# Antibody Fv variants against an RsbU N-terminal domain protein

The target was the phosphoserine phosphatase RsbU N-terminal domain-containing protein from Actinomycetes.

Target sequence: MSPLERLARDYRMALLSYLPRREEAALNRGYELGRSAVIEQVGLLELARVHHDVFLAVLEETQADDVLPVAAAASEFLMEVLATFDMTQRSLHESRPAARGPRPGGGVTASRSRAEHAGRTRARRD

Starting Fv sequence: VH: QVQLVQSGAEVKKPGASVKVSCKAFGYTFTSYPLHWVRQAPGQGLEWVGWIKFNSGNTRYAQKFQGRVTMTRDTSISTAYMELSRLRSDDTAVYYCARLPIVLGRGRESWGQGTMVTVSS VL: DIQMTQSPSSVSASVGDRVTIACQASQYIELLVNWYQQRPGKAPQLLIYAARDLASGVPSRFSGSGSGTDFTLTINSLQPEDFATYYCQQIFEYPHTFGGGTKLEIK

All structures and effects on binding were computed from models of the complex, and none was measured.

## CDR-L1 and CDR-H3

The first variant changed L:Glu30 to Asp in CDR-L1, and predicted binding was stronger. (H: and L: mark the heavy and light chains, target residues have no prefix, and each chain is numbered sequentially.) Both acids lay against Met13 and Ser17 and formed a salt bridge with Arg29, but Asp also hydrogen-bonded to Ser17. The shorter side chain probably suited this helix surface better, although several heavy-chain contacts shifted too. This variant replaced the starting design as the reference.

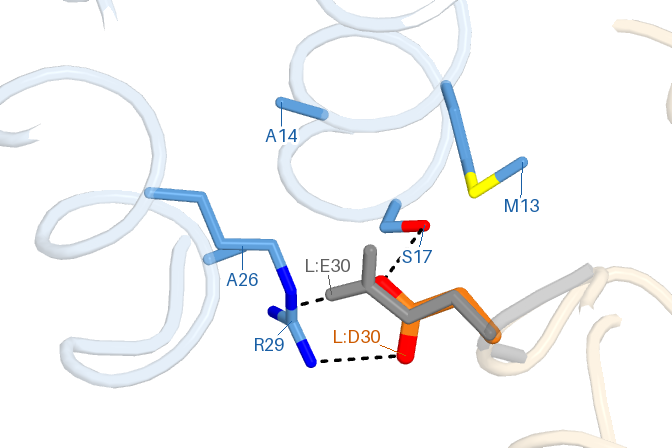
L:Glu30 to Asp, with the old side chain in gray, the new one in orange and target residues, including Met13, Ser17 and Arg29, in blue. The close-ups each come from a single predicted structure, whose polar contacts are dashed; a bond that most other predictions lack is treated as absent in the text.

Changing H:Gly106 to Tyr in CDR-H3 caused a large predicted loss of affinity. Neither residue made a lasting target contact, but heavy-chain contacts with Glu60 and Glu61 disappeared, as did a hydrogen bond from the H:Gly104 backbone to Asp66. The loop may have depended on glycine's small size or flexibility.

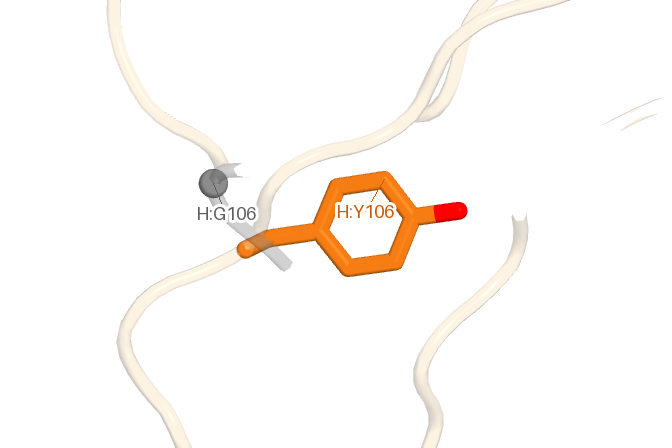
H:Gly106 to Tyr, with no target residue near enough to be shown.

The substitution of H:Arg107 to Gln, in the same loop, left predicted affinity about level and was not kept. A hydrogen bond to Gln63 and a salt bridge with Asp66 were lost, along with the H:Gly104 bond, suggesting that these contacts contributed little overall.

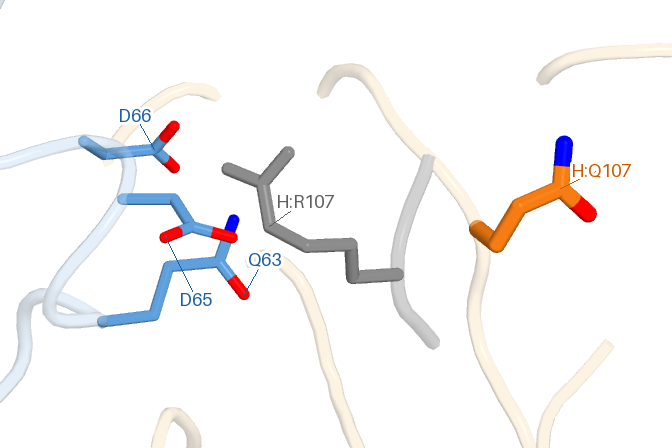
H:Arg107 to Gln, with target Gln63, Asp65 and Asp66.

With L:Ile29 to Glu in CDR-L1, predicted binding was much weaker. Both residues only grazed Met13, and contacts elsewhere were both gained and lost, giving no clear explanation. This position usually faces into the antibody, where a buried charge could have distorted the loop.

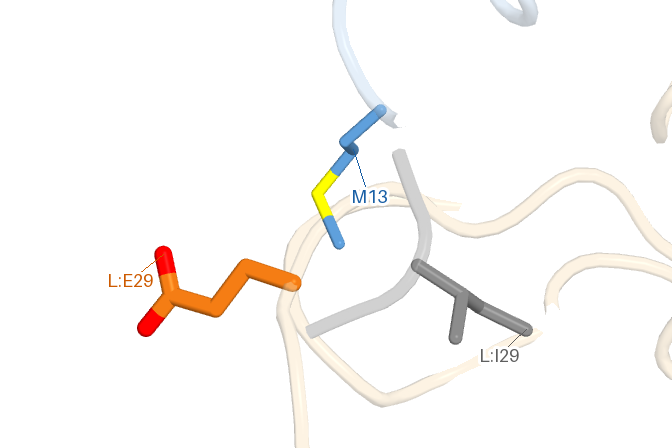
L:Ile29 to Glu, with target Met13.

## The light chain along Met13 to Arg21

Predicted affinity for the L:Asp53 to Glu variant, in CDR-L2, decreased. Glu still touched Arg21 but lacked Asp's salt bridge, and the neighboring bridge between L:Arg52 and Glu23 also broke. The longer side chain apparently displaced the charge, leaving Arg21 without an acidic partner.

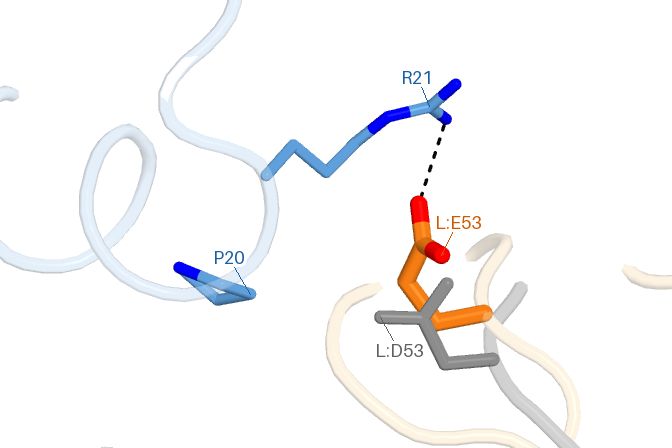
L:Asp53 to Glu, with target Pro20 and Arg21.

Changing L:Leu32 to Gln in CDR-L1 weakened predicted binding sharply. Leu had rested against Met13 and Leu16, whereas the variant could not be placed reliably on the target. Its contacts were therefore unknown, but a polar amide was plausibly a poor match for this hydrophobic patch.

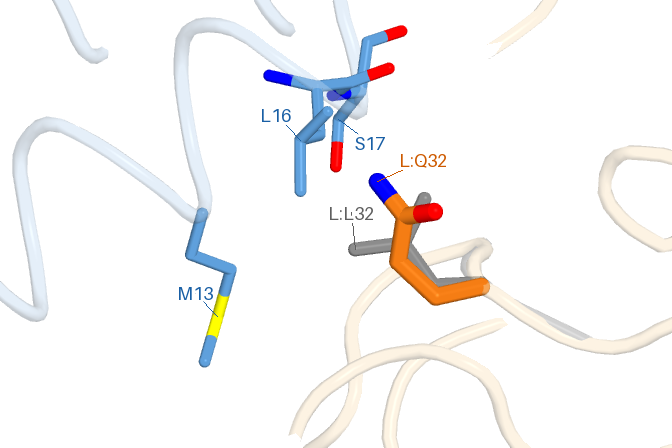
L:Leu32 to Gln, overlaid on the reference pose, with target Met13, Leu16 and Ser17.

## The surfaces around Gln63 and Arg21

The substitution of H:Pro33 to Leu in CDR-H1 increased predicted affinity and was carried forward. Leu kept the contact with Glu61 and replaced packing against Gln63 with a backbone hydrogen bond, possibly because it has the amide hydrogen that proline lacks. CDR-H3 also changed partners: H:Arg98 formed a salt bridge with Asp65 and the H:Leu99 backbone bonded to Gln63, while H:Arg107 released Gln63 and Asp66. The benefit may have come from this wider rearrangement.

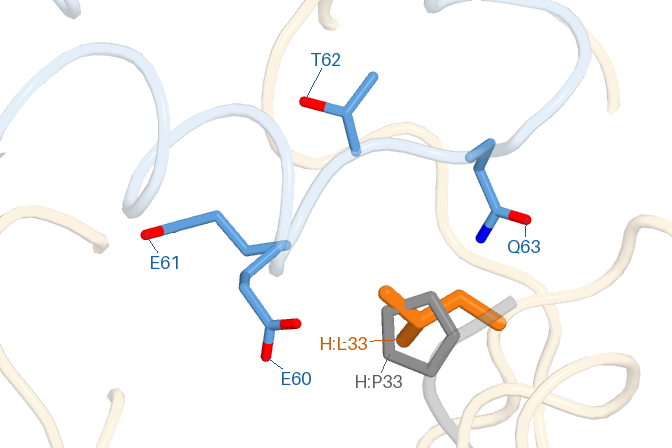
H:Pro33 to Leu, with target Glu60, Glu61, Thr62 and Gln63.

Combining L:Leu31 to Asp in CDR-L1 with L:Asp53 to Ser in CDR-L2 gave a predicted gain in binding, and both entered the reference. Where Leu had only brushed Ser17, L:Asp31 hydrogen-bonded to it and took over the salt bridge with Arg21. L:Ser53 and the L:Ala50 backbone hydrogen-bonded to Arg21, and L:Arg52 paired with Glu23. Unlike the L:Glu53 variant, this one still gave Arg21 a countercharge, which may explain the difference, although neither substitution was tested alone.

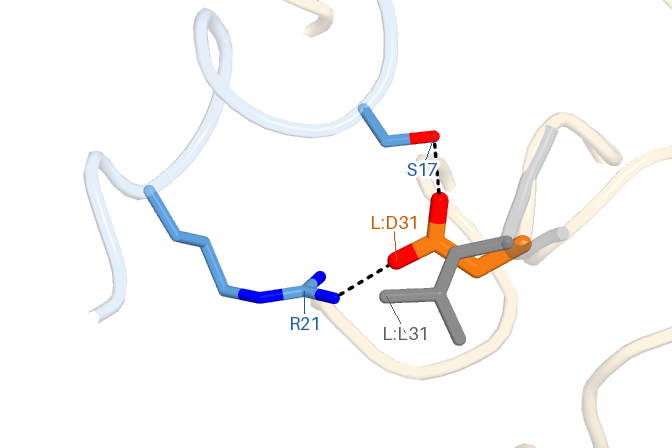
L:Leu31 to Asp, with target Ser17 and Arg21.

The next variant paired H:Lys52 to Ile in CDR-H2 with L:Ile29 to His, and predicted affinity fell steeply. H:Ile52 stayed against Glu60 but could supply neither lysine's salt bridge nor its hydrogen bond to the Glu60 backbone. L:His29 remained marginal to Met13, and several CDR-H3 contacts disappeared. Lost charge pairing, a disturbed CDR-L1 or both could have been responsible.

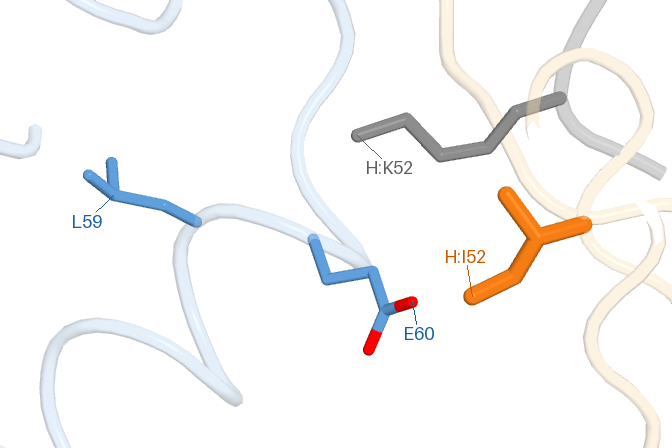
H:Lys52 to Ile, with target Leu59 and Glu60.

The framework substitution L:Tyr49 to Arg produced a large predicted loss in binding. Tyr had lain against Pro20, while Arg made only glancing contact with Pro20 and Arg21, and CDR-H3 lost contacts with Pro20, Glu61 and Thr62. An aromatic ring probably suited the proline better than a flexible cation placed near Arg21.

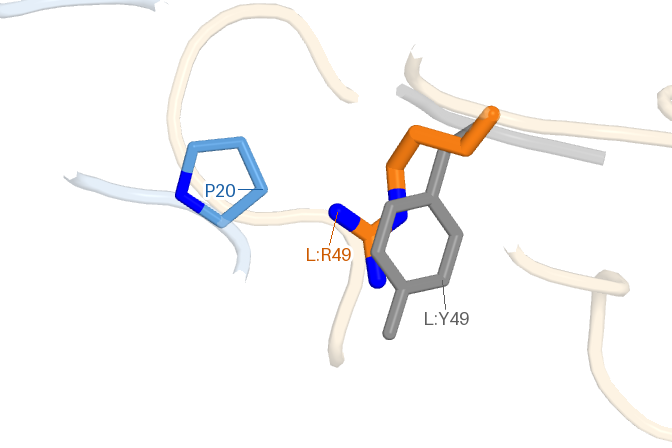
L:Tyr49 to Arg, with target Pro20.

Together, H:Tyr32 to Asp and H:Leu33 to Gln in CDR-H1 left predicted binding essentially unchanged, and the reference stood. H:Asp32 engaged Gln63 more closely than Tyr had and hydrogen-bonded to the Ala64 backbone. H:Gln33 still touched Glu61 and bonded to the Glu60 backbone. These additions seemed to offset the loss of the H:Arg98 contacts and of the backbone bonds from H:Leu33 and H:Leu99 to Gln63.

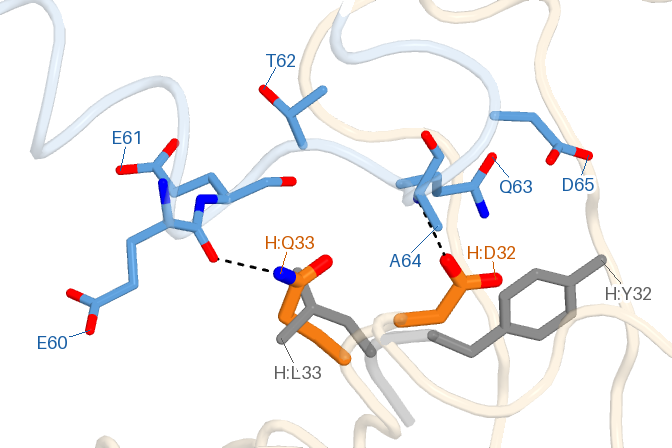
H:Tyr32 to Asp and H:Leu33 to Gln, with target Glu60 through Asp65.

## The patches around Met13 and Leu19

Changing L:Tyr28 to Trp in CDR-L1 had no clear effect on predicted affinity and was not retained. Either ring rested against Met13, and the larger one found no additional partner.

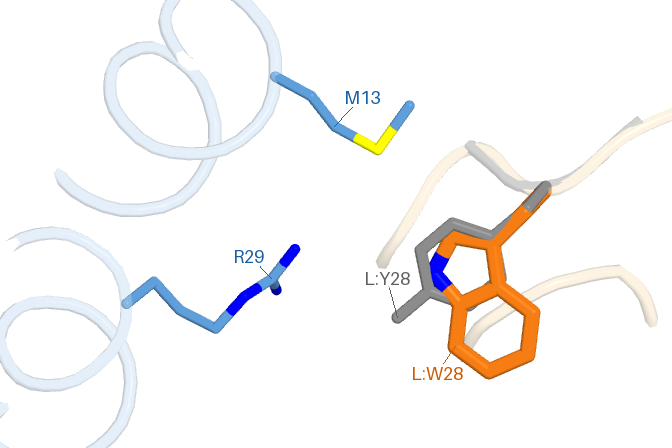
L:Tyr28 to Trp, with target Met13 and Arg29.

With L:Tyr28 to Asp and L:Asp30 to Gln, predicted binding was similar to that of the reference, which was kept. L:Asp28 largely withdrew from Met13. L:Gln30 preserved the Met13 contact and the Ser17 hydrogen bond, and touched Arg29 without a salt bridge. Neither that bridge nor the aromatic ring appeared essential, although the substitutions could have masked each other's effects.

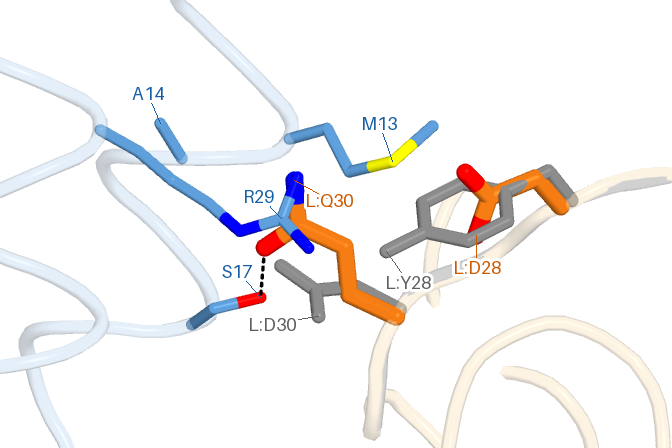
L:Tyr28 to Asp and L:Asp30 to Gln, with target Met13, Ala14, Ser17 and Arg29.

A variant carrying H:Lys52 to Asp and H:Leu103 to Asn was predicted to bind far more weakly, and no dependable binding orientation emerged. In the reference, H:Lys52 paired with Glu60, and H:Leu103 of CDR-H3 nestled among Leu19, Asp66, Pro69 and Val70. Repulsion from Glu60 and a polar group in a mostly hydrophobic site were both plausible causes, but they could not be separated.

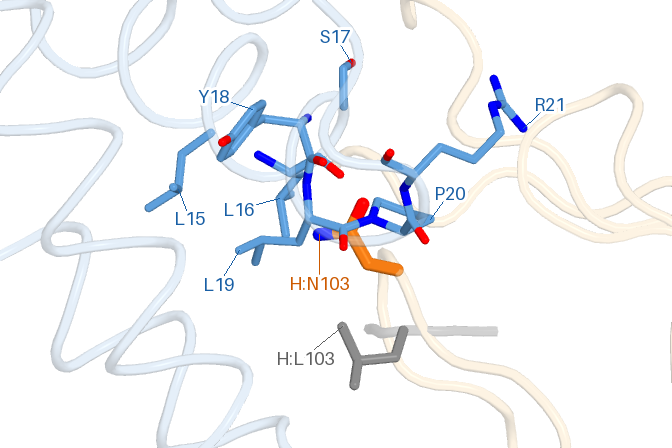
H:Leu103 to Asn, overlaid on the reference pose, with target Leu15 through Arg21.

The substitution of L:Phe92 to Leu in CDR-L3 was about neutral for predicted affinity and was not adopted. Leu lost the contact with Arg9 but stayed against Arg12 and Met13 and kept its backbone hydrogen bond to Arg12. A smaller hydrophobic side chain apparently sufficed.

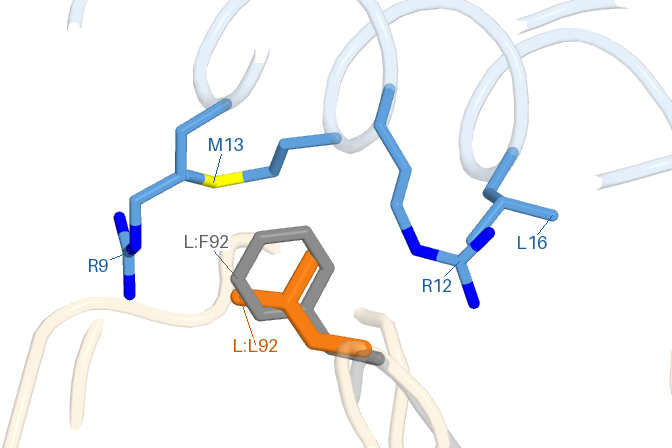
L:Phe92 to Leu, with target Arg9, Arg12, Met13 and Leu16.

## The whole interface

The best design carried H:Pro33 to Leu, L:Glu30 to Asp, L:Leu31 to Asp and L:Asp53 to Ser. Its interface was modelled with confidence, and its predicted binding was much stronger than that of the starting Fv.

Final Fv sequence: VH: QVQLVQSGAEVKKPGASVKVSCKAFGYTFTSYLLHWVRQAPGQGLEWVGWIKFNSGNTRYAQKFQGRVTMTRDTSISTAYMELSRLRSDDTAVYYCARLPIVLGRGRESWGQGTMVTVSS VL: DIQMTQSPSSVSASVGDRVTIACQASQYIDDLVNWYQQRPGKAPQLLIYAARSLASGVPSRFSGSGSGTDFTLTINSLQPEDFATYYCQQIFEYPHTFGGGTKLEIK

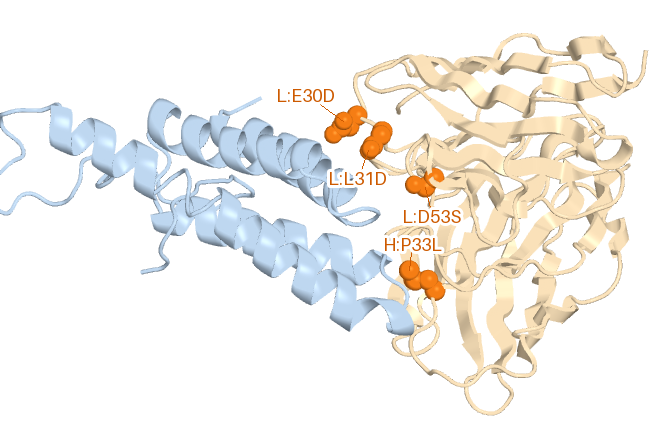
The final complex, with the target in pale blue, the Fv in pale orange and side chains that differ from the start as orange spheres.

On the light chain, the predictions favored short polar side chains around Ser17 and Arg21: a hydrogen-bond partner for Ser17 at L:30, and Asp at L:31 combined with Ser at L:53. Beside these, they favored a hydrophobic L:Leu32 against Met13 and Leu16 and an aromatic L:Tyr49 against Pro20. On the heavy chain, they preferred Leu to Pro at H:33, within a hydrogen-bond network around Gln63. Evidence from paired substitutions alone also supported a positive H:Lys52 near Glu60 and a hydrophobic H:Leu103 near Leu19 and Val70.

Positions L:28, L:92 and H:107 tolerated the replacements tried. The predictions argued against a polar residue at L:32, a charge at L:29 or L:49, a bulky replacement for H:Gly106, and leaving Arg21 without a well-placed acidic partner.